# Designing a minibinder against ParE

The target is ParE from Aureimonas, a plasmid stabilization protein whose family supplies the toxins of bacterial toxin-antitoxin systems.

Target sequence: MRPVIFAPEAIHDIQEIHDALWERFGPLQAARSIARLLAHCEGFARFPERGRLRNDLRTGLRLVGYRRLASIAFFVDTKQVTILRVFGAGRDITSADFKRG

Starting design, a 64-residue minibinder: MDVKTFSKFYPFVQQLAVKFLENGDDKKDIIENVEKEFRKKFGDPDDDESAVKDYIIATLRKKL

Structure prediction before any mutation:
Amino acid sequence: MRPVIFAPEAIHDIQEIHDALWERFGPLQAARSIARLLAHCEGFARFPERGRLRNDLRTGLRLVGYRRLASIAFFVDTKQVTILRVFGAGRDITSADFKRG
Amino acid sequence: MDVKTFSKFYPFVQQLAVKFLENGDDKKDIIENVEKEFRKKFGDPDDDESAVKDYIIATLRKKL
Repeated sequence: MRPVIFAPEAIHDIQEIHDALWERFGPLQAARSIARLLAHCEGFARFPERGRLRNDLRTGLRLVGYRRLASIAFFVDTKQVTILRVFGAGRDITSADFKRG
Repeated sequence: MDVKTFSKFYPFVQQLAVKFLENGDDKKDIIENVEKEFRKKFGDPDDDESAVKDYIIATLRKKL
């Protein structure tokens, strides 16, 4: 199994999703939903080659959806899985999302 | 940040905070009690784990 790492931007993305769920569904359901999302992210250690390659967005990038809640953008290499972003549902994802800055 | 550590700590902290909110605890007491229960559950975290815990507590403080 490989370690799975959140980039700082992915952690911020998760906080935004949590806040949105809290506001819409209240704190209990938000906490439960985030716990399930995080457990899903941890599972990348066992089955990292999932989702679709999106080299058009960034070379080597993979995207996979999670339960209509999020789109998870990540890299897989021999050392680790890096989750770069966790986009909330309905977000248009473009190459600009993966540029520095 | 290590997903295994974050996934272990974040839900514990958040779900416990929700329980204290539902009990009617004020914000200061929630933070103190969450930290107390965190140490009880996980013991003394190493430096890397402590950084993750501190980040998570800071985000909880902002939500409250």

The site runs from a strand of the target (Val4 to Phe6) across two of its helical stretches, Ile11 to Trp22 and Pro27 to Glu42. The binder meets it with its N-terminus and its first and third helices. All structures and binding changes here are computed, and none has been checked by experiment.

## The target's strand and neighboring helices

Round 1. What happens if the binder takes Val3 to Ala, Ser7 to Ala and Tyr55 to Phe? Val3 nestles among the target's Val4, Ile5, Phe6, Cys41 and Glu42. Ser7 hydrogen-bonds to the backbone of target Leu38, and Tyr55 touches target Ile11.

Prediction: binding is weaker, so the starting design remains the current lead. Ala3 loses the target's Ile5, Cys41 and Glu42, Ala7 gives up the hydrogen bond, and Phe55 adds contact with target Gln15. Lost packing at position 3 is a plausible cause, though it is not isolated here.

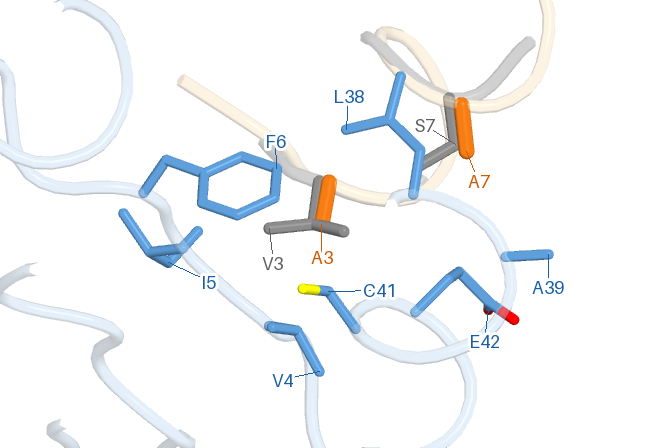
Val3 to Ala and Ser7 to Ala near target Val4, Phe6 and Leu38, with old side chains gray, new ones orange and target residues blue. Dashes in these pictures mark polar contacts in a single prediction; some don't hold up in repeat predictions, and the text doesn't count them.

Round 2. How does the binder fare with Asp2 to Leu, Tyr10 to Leu, Gln15 to Glu and Tyr55 to His? Its Asp2 and Gln15 only graze the target, and Tyr55 meets target Ile11. Tyr10 lies against the target's Ile34 and Leu38 and hydrogen-bonds to its Gln15 and His18.

Prediction: binding is much weaker. Leu10 retains only target Leu38. Leu2 gains target Ile5 and His55 bonds to target Gln15, but these probably cannot make up for a ring that spanned both helices.

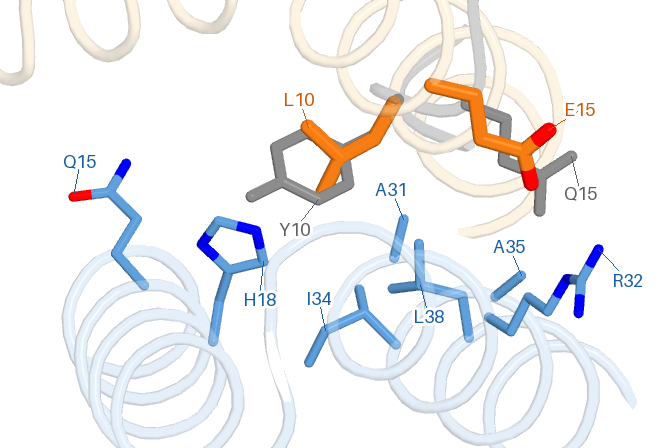
Tyr10 to Leu and Gln15 to Glu, with target His18, Ala31, Ile34 and Leu38.

Round 3. What about Lys63 to Asn alone? This third-helix lysine lies along the target's His18 and Trp22 and forms a salt bridge with its Asp19.

Prediction: the mutation is damaging. Asn63 keeps only target Trp22. Shorter and uncharged, it cannot supply the salt bridge, which likely matters in this design.

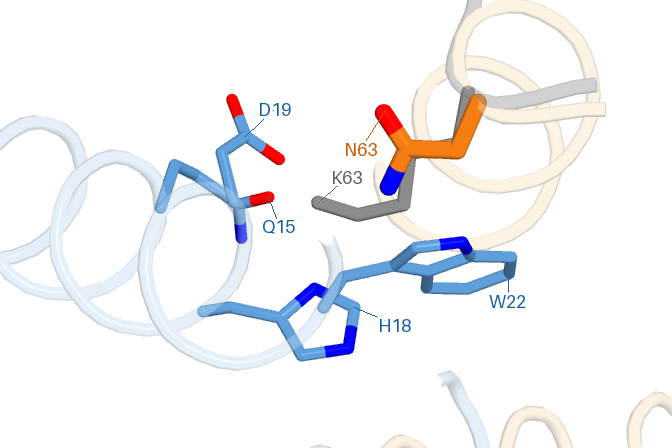
Lys63 to Asn beside target His18, Asp19 and Trp22.

Round 4. Where do Asp2 to Pro, Lys4 to Arg and Ser7 to Ala take us? Asp2 skims the target's strand, Lys4 skims its Glu42, and Ser7 bonds to the backbone of its Leu38.

Prediction: binding is stronger, and all three mutations enter the current lead. Pro2 and Arg4 remain peripheral, while Ala7 rests on target Leu38 without the hydrogen bond. No new contact explains the gain; proline may restrain the N-terminus, and alanine may favor the helix.

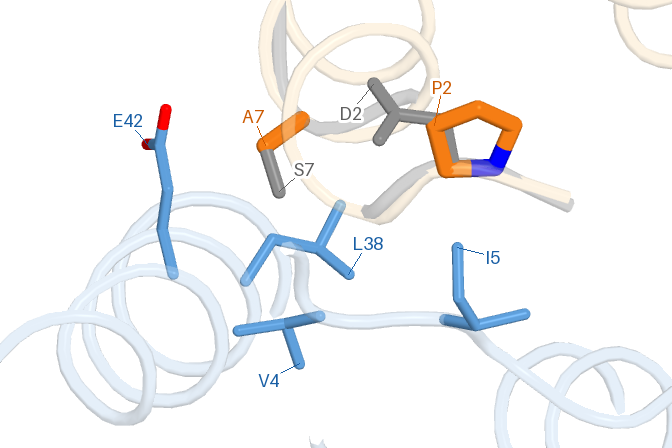
Ser7 to Ala and Asp2 to Pro, with target Val4, Ile5, Leu38 and Glu42.

## Around the target's Trp22 and Phe6

Round 5. Does Leu21 to Ile matter? The leucine, on the binder's first helix, leans against target Trp22.

Prediction: the swap is advantageous and joins the current lead. Ile21 touches the same tryptophan, so the contacts give no explanation. Its different branching may simply fit better.

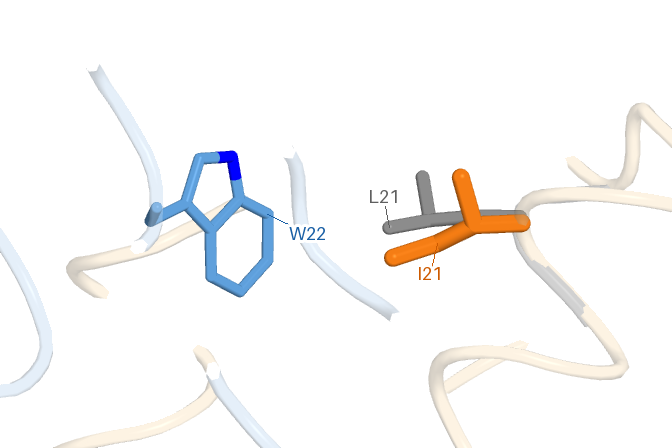
Leu21 to Ile next to target Trp22.

Round 6. What does Val3 to Ala do by itself? The valine sits between the target's strand and its Cys41 and Glu42, with a backbone hydrogen bond to target Val4.

Prediction: binding weakens. Ala3 keeps the backbone bond but loses the target's Ile5 and Cys41. A lone methyl group apparently leaves this pocket underfilled.

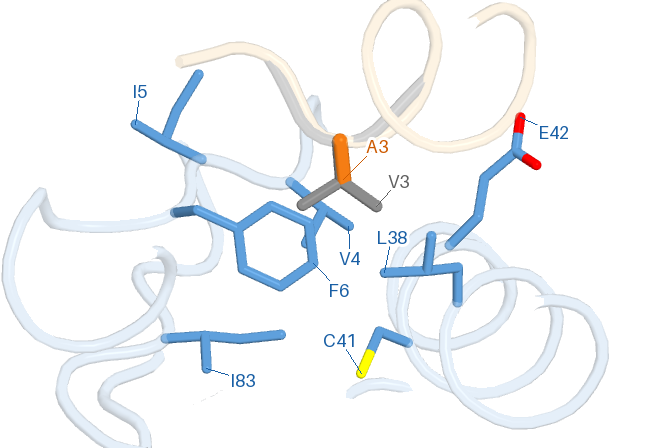
Val3 to Ala among target Val4, Ile5, Phe6 and Cys41.

Round 7. And Phe6 to Tyr in the binder? Its ring occupies a hydrophobic patch made by the target's Phe6, Ile11 and Leu38.

Prediction: this mutation is damaging. Tyr6 keeps those neighbors, but its hydroxyl finds no partner on the target. Binder Tyr10 and Lys63 each lose an interaction with target Gln15, and binder Gln14 leaves target His18. In this setting the hydroxyl may unsettle nearby contacts without adding its own.

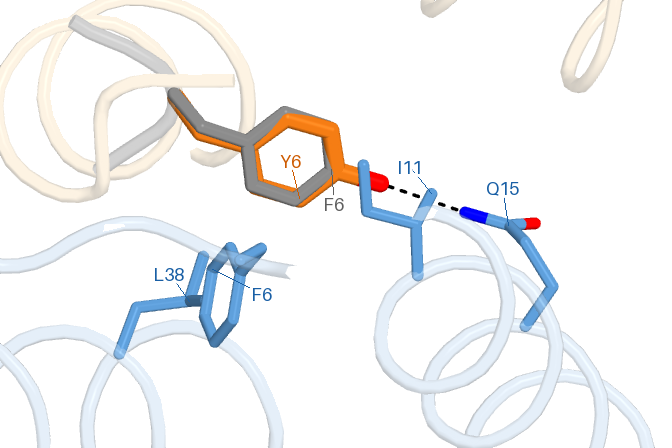
Phe6 to Tyr, with target Phe6, Ile11, Gln15 and Leu38.

Round 8. What if Val3 to Ala, Phe6 to Tyr and Lys63 to Asn come together? Val3 fills the pocket by the strand, Phe6 covers the hydrophobic patch, and Lys63 engages the target's Gln15, His18, Asp19 and Trp22.

Prediction: the combination binds more weakly. Asn63 now hydrogen-bonds to the target's His18 and Asp19, but Ala3 loses target Cys41 and its other helical contact, Glu42, along with Ile5. Tyr6 still makes no bond to the target. The new bonds seem insufficient to offset the lost packing and salt bridge.

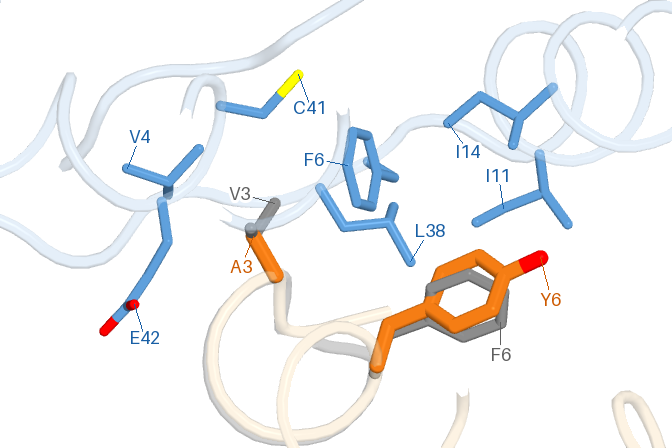
Val3 to Ala and Phe6 to Tyr near target Val4, Phe6, Ile11 and Cys41.

Round 9. How about Val3 to Ala, Arg4 to Glu, Ala7 to Ser and Tyr10 to Phe? Val3 is in its pocket, Arg4 brushes target Glu42, Ala7 touches target Leu38, and Tyr10 bonds to the target's Gln15 and His18.

Prediction: weaker binding results. Ser7 bonds to target Glu42, but Ala3 again loses packing. Phe10 keeps the ring contacts without the hydrogen bonds, and binder Lys63 loses its salt bridge. Glu4 also puts like charges near each other, so several causes are possible.

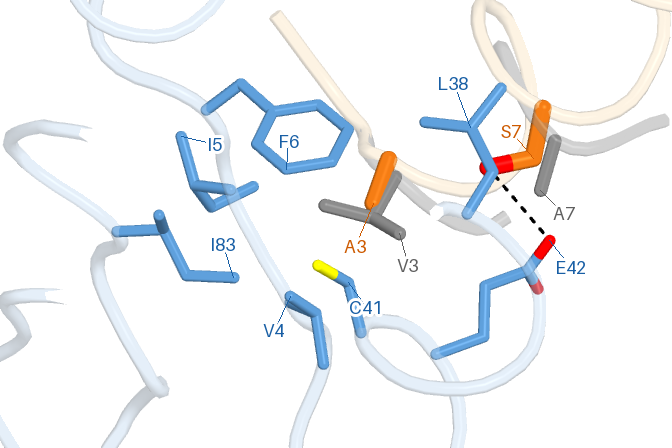
Val3 to Ala and Ala7 to Ser, with target Val4, Cys41, Leu38 and Glu42.

## The target's helical face

Round 10. What follows from Ala7 to Ser, Gln15 to Leu and Glu22 to Pro? Ala7 rests on target Leu38. The binder's Gln15 just reaches the target's Ala31, Arg32 and Ala35, and its Glu22 just reaches target Leu28.

Prediction: the set is severely damaging, and the binder cannot be placed reliably. Proline lacks the backbone NH that a helix needs, so Pro22 may distort the first helix, although this is not tested separately.

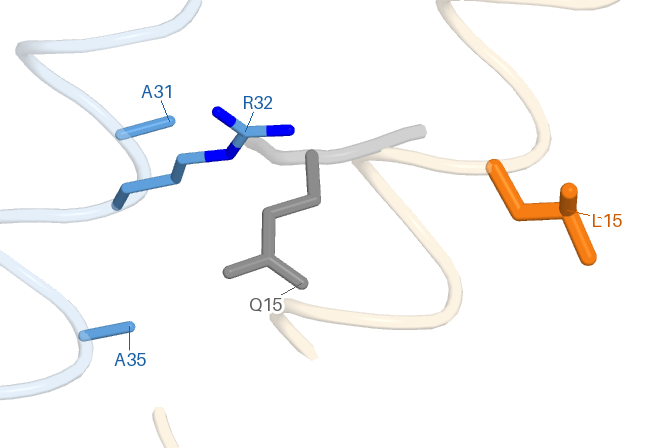
Gln15 to Leu, overlaid on the earlier design's pose, near target Ala31, Arg32 and Ala35.

Round 11. What do we expect of Phe6 to Tyr, Pro11 to Asn, Asp26 to Ser and Lys63 to Asn? Phe6 covers the hydrophobic patch, and Pro11 touches the target's Ala35 and Leu38. Asp26 lies in a loop without lasting target contact, while Lys63 pairs with target Asp19.

Prediction: binding is stronger, and the current lead takes all four. Tyr6 now reaches target Ile14 and hydrogen-bonds to target Gln15, a bond that binder Tyr10 gives up. Asn63 bonds to the target's His18 and Asp19 and makes a backbone hydrogen bond with its Trp22. Asn11 only grazes target Ala35, and Ser26 stays clear.

Tyr6 and Asn63 were each predicted to be damaging alone. Removing a proline from the first helix may let them settle differently, but no single mutation can take the credit.

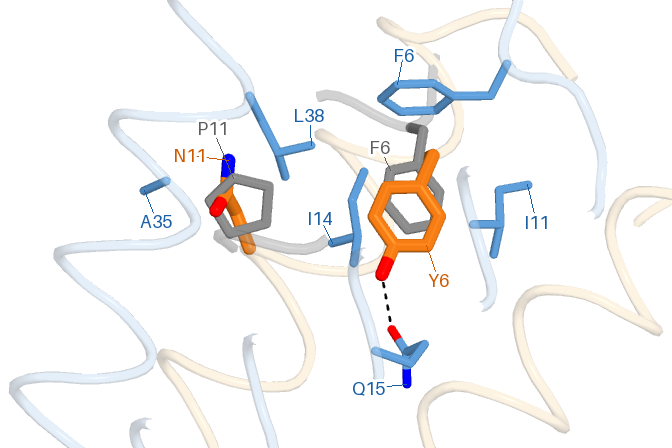
Phe6 to Tyr and Pro11 to Asn, with target Ile14, Gln15, Ala35 and Leu38.

Round 12. What comes of Tyr10 to Gln, Leu60 to Glu and Lys62 to Ser? Tyr10 spans the target's His18, Ile34 and Leu38. Leu60 touches target Trp22, and Lys62 now supplies the salt bridge to target Asp19.

Prediction: binding is far weaker, with no dependable binding arrangement. The likely cause is the combined loss of a ring, a hydrophobic contact and a charge pair, with Glu60 adding negative charge near an acidic part of the target.

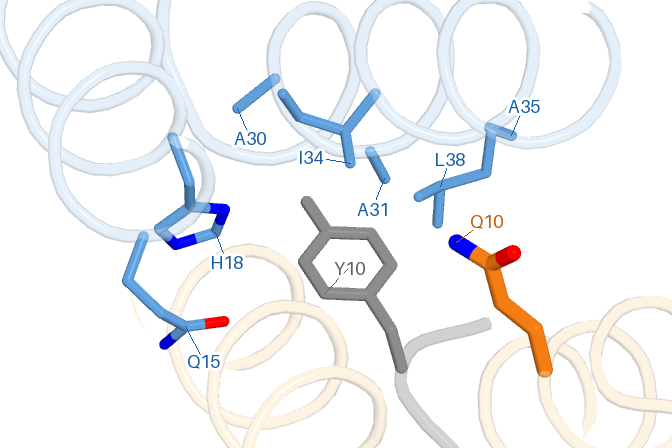
Tyr10 to Gln, superimposed on the earlier design's pose, among target His18, Ile34 and Leu38.

Round 13. What does Asn63 to Trp bring? The asparagine hydrogen-bonds with the target's His18, Asp19 and Trp22.

Prediction: the mutation is damaging. Trp63 keeps a bond to target Asp19 and reaches target Glu23, but loses the other hydrogen bonds, and binder Leu64 leaves target Trp22. In this design, a compact polar group seems to fit better than a large ring.

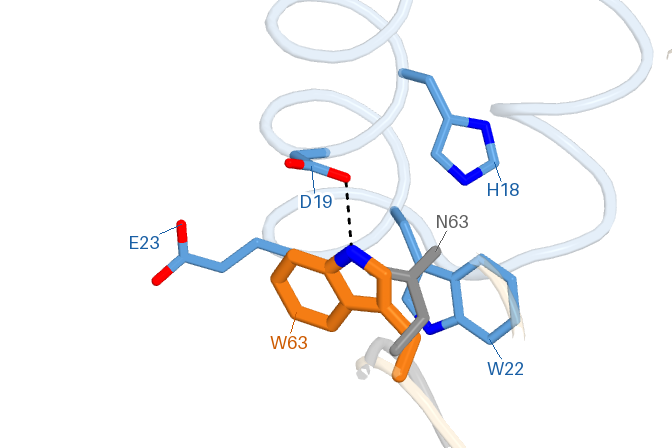
Asn63 to Trp beside target His18, Asp19, Trp22 and Glu23.

Round 14. How do Arg4 to Gln, Tyr10 to Phe and Asn11 to Asp compare? Arg4 and Asn11 lightly touch the target's Glu42 and Ala35, respectively, and Tyr10 bonds to its His18.

Prediction: they weaken binding. Gln4 and Asp11 sit closer to those partners, while Phe10 keeps its packing but cannot make the bond. Binder Gln14 bonds to target His18 instead, and binder Tyr6 loses target Ile14. The missing hydroxyl or the more negative charge could be responsible.

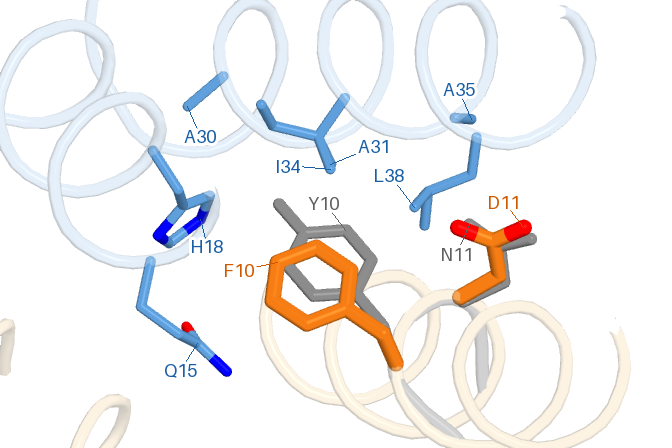
Tyr10 to Phe and Asn11 to Asp, with target His18, Ile34, Ala35 and Leu38.

## The binder's N-terminus and first helix

Round 15. What about Met1 to Leu, Val3 to Met and Ile21 to Val? Met1 and Val3 pair with the target's strand through their backbones, with side chains against its Ile11 and Cys41, respectively. Ile21 touches the target's Trp22 and Pro27.

Prediction: binding is weaker. Leu1 and Met3 preserve their contacts, but Val21 loses target Trp22 and hardly reaches Pro27. The shortened side chain at position 21 is the most visible suspect.

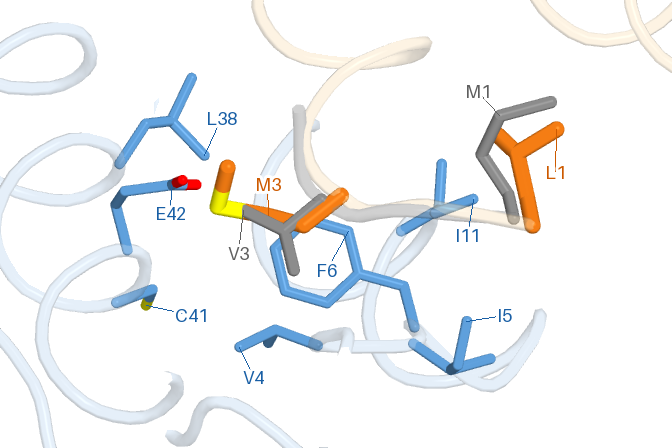
Val3 to Met and Met1 to Leu, with target Val4, Phe6, Ile11 and Cys41.

Round 16. What happens with Ala7 to Tyr? The alanine rests against target Leu38.

Prediction: the change is damaging. Tyr7 keeps that contact and adds the target's Ala35 and Ala39, so lost contacts do not explain it. A bulky ring may crowd a place where the helices approach closely.

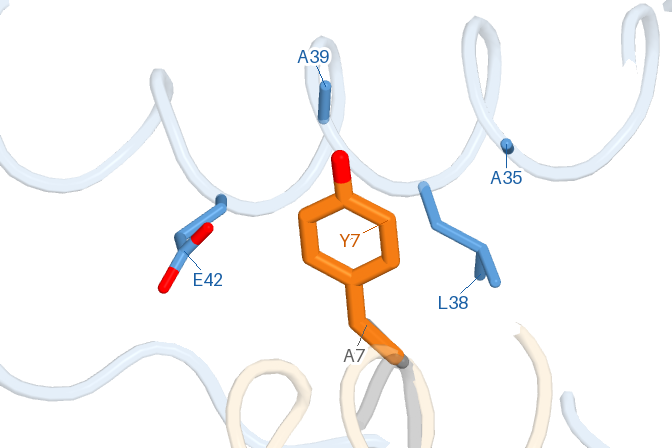
Ala7 to Tyr near target Ala35, Leu38 and Ala39.

Round 17. What is the effect of Met1 to Ser, Tyr6 to Gly, Tyr10 to Ile and Ile56 to Ser? Met1 touches target Ile11, the tyrosines cover the target's surface from Phe6 to His18 and Leu38, and Ile56 grazes target Gln15.

Prediction: binding is much weaker, and the binder's position becomes uncertain. Removing both rings probably strips the hydrophobic center of the interface, and glycine may also loosen the helix.

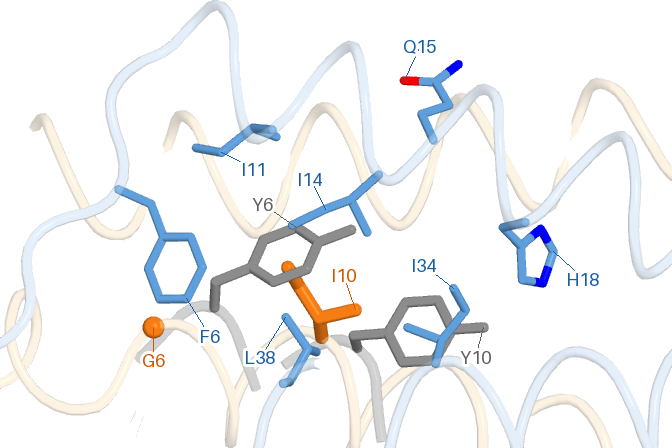
Tyr10 to Ile and Tyr6 to Gly, placed on the earlier design's pose, with target Phe6, Ile11, His18 and Leu38.

## What ParE asks of a binder

The best design is the one from round 11. It carries Asp2 to Pro, Lys4 to Arg, Phe6 to Tyr, Ser7 to Ala, Pro11 to Asn, Leu21 to Ile, Asp26 to Ser and Lys63 to Asn. Its predicted binding is far stronger than the starting design's, and its interface is modelled with confidence.

Final design: MPVRTYAKFYNFVQQLAVKFIENGDSKKDIIENVEKEFRKKFGDPDDDESAVKDYIIATLRKNL

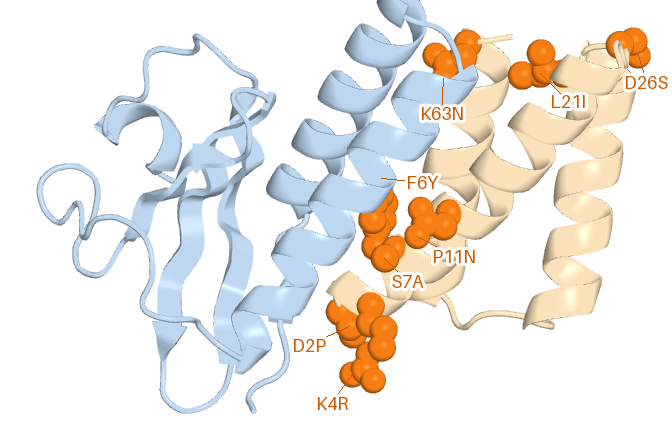
The whole final complex, with the target pale blue, the binder pale orange and side chains that differ from the start as orange spheres.

The predictions favor a binder whose N-terminus pairs with the target's strand, with Val3 filling the pocket by target Cys41. They favor aromatic rings at binder positions 6 and 10 over the target's Ile11, Ile34 and Leu38, with a small Ala7 between them. Tyrosine suits position 10, although it is never changed alone, and suits position 6 in the setting where its hydroxyl reaches target Gln15.

At the other end, the predictions favor binder Ile21 and Leu60 against target Trp22, with Lys62 and Asn63 supplying charge and hydrogen bonds around target His18 and Asp19. They argue against shrinking position 3, adding bulk at 7 or 63 and, less directly, removing the central rings or introducing proline into the first helix. Tyr6 and Asn63 are favored only alongside Asn11 and Ser26, so they should be judged as part of that set.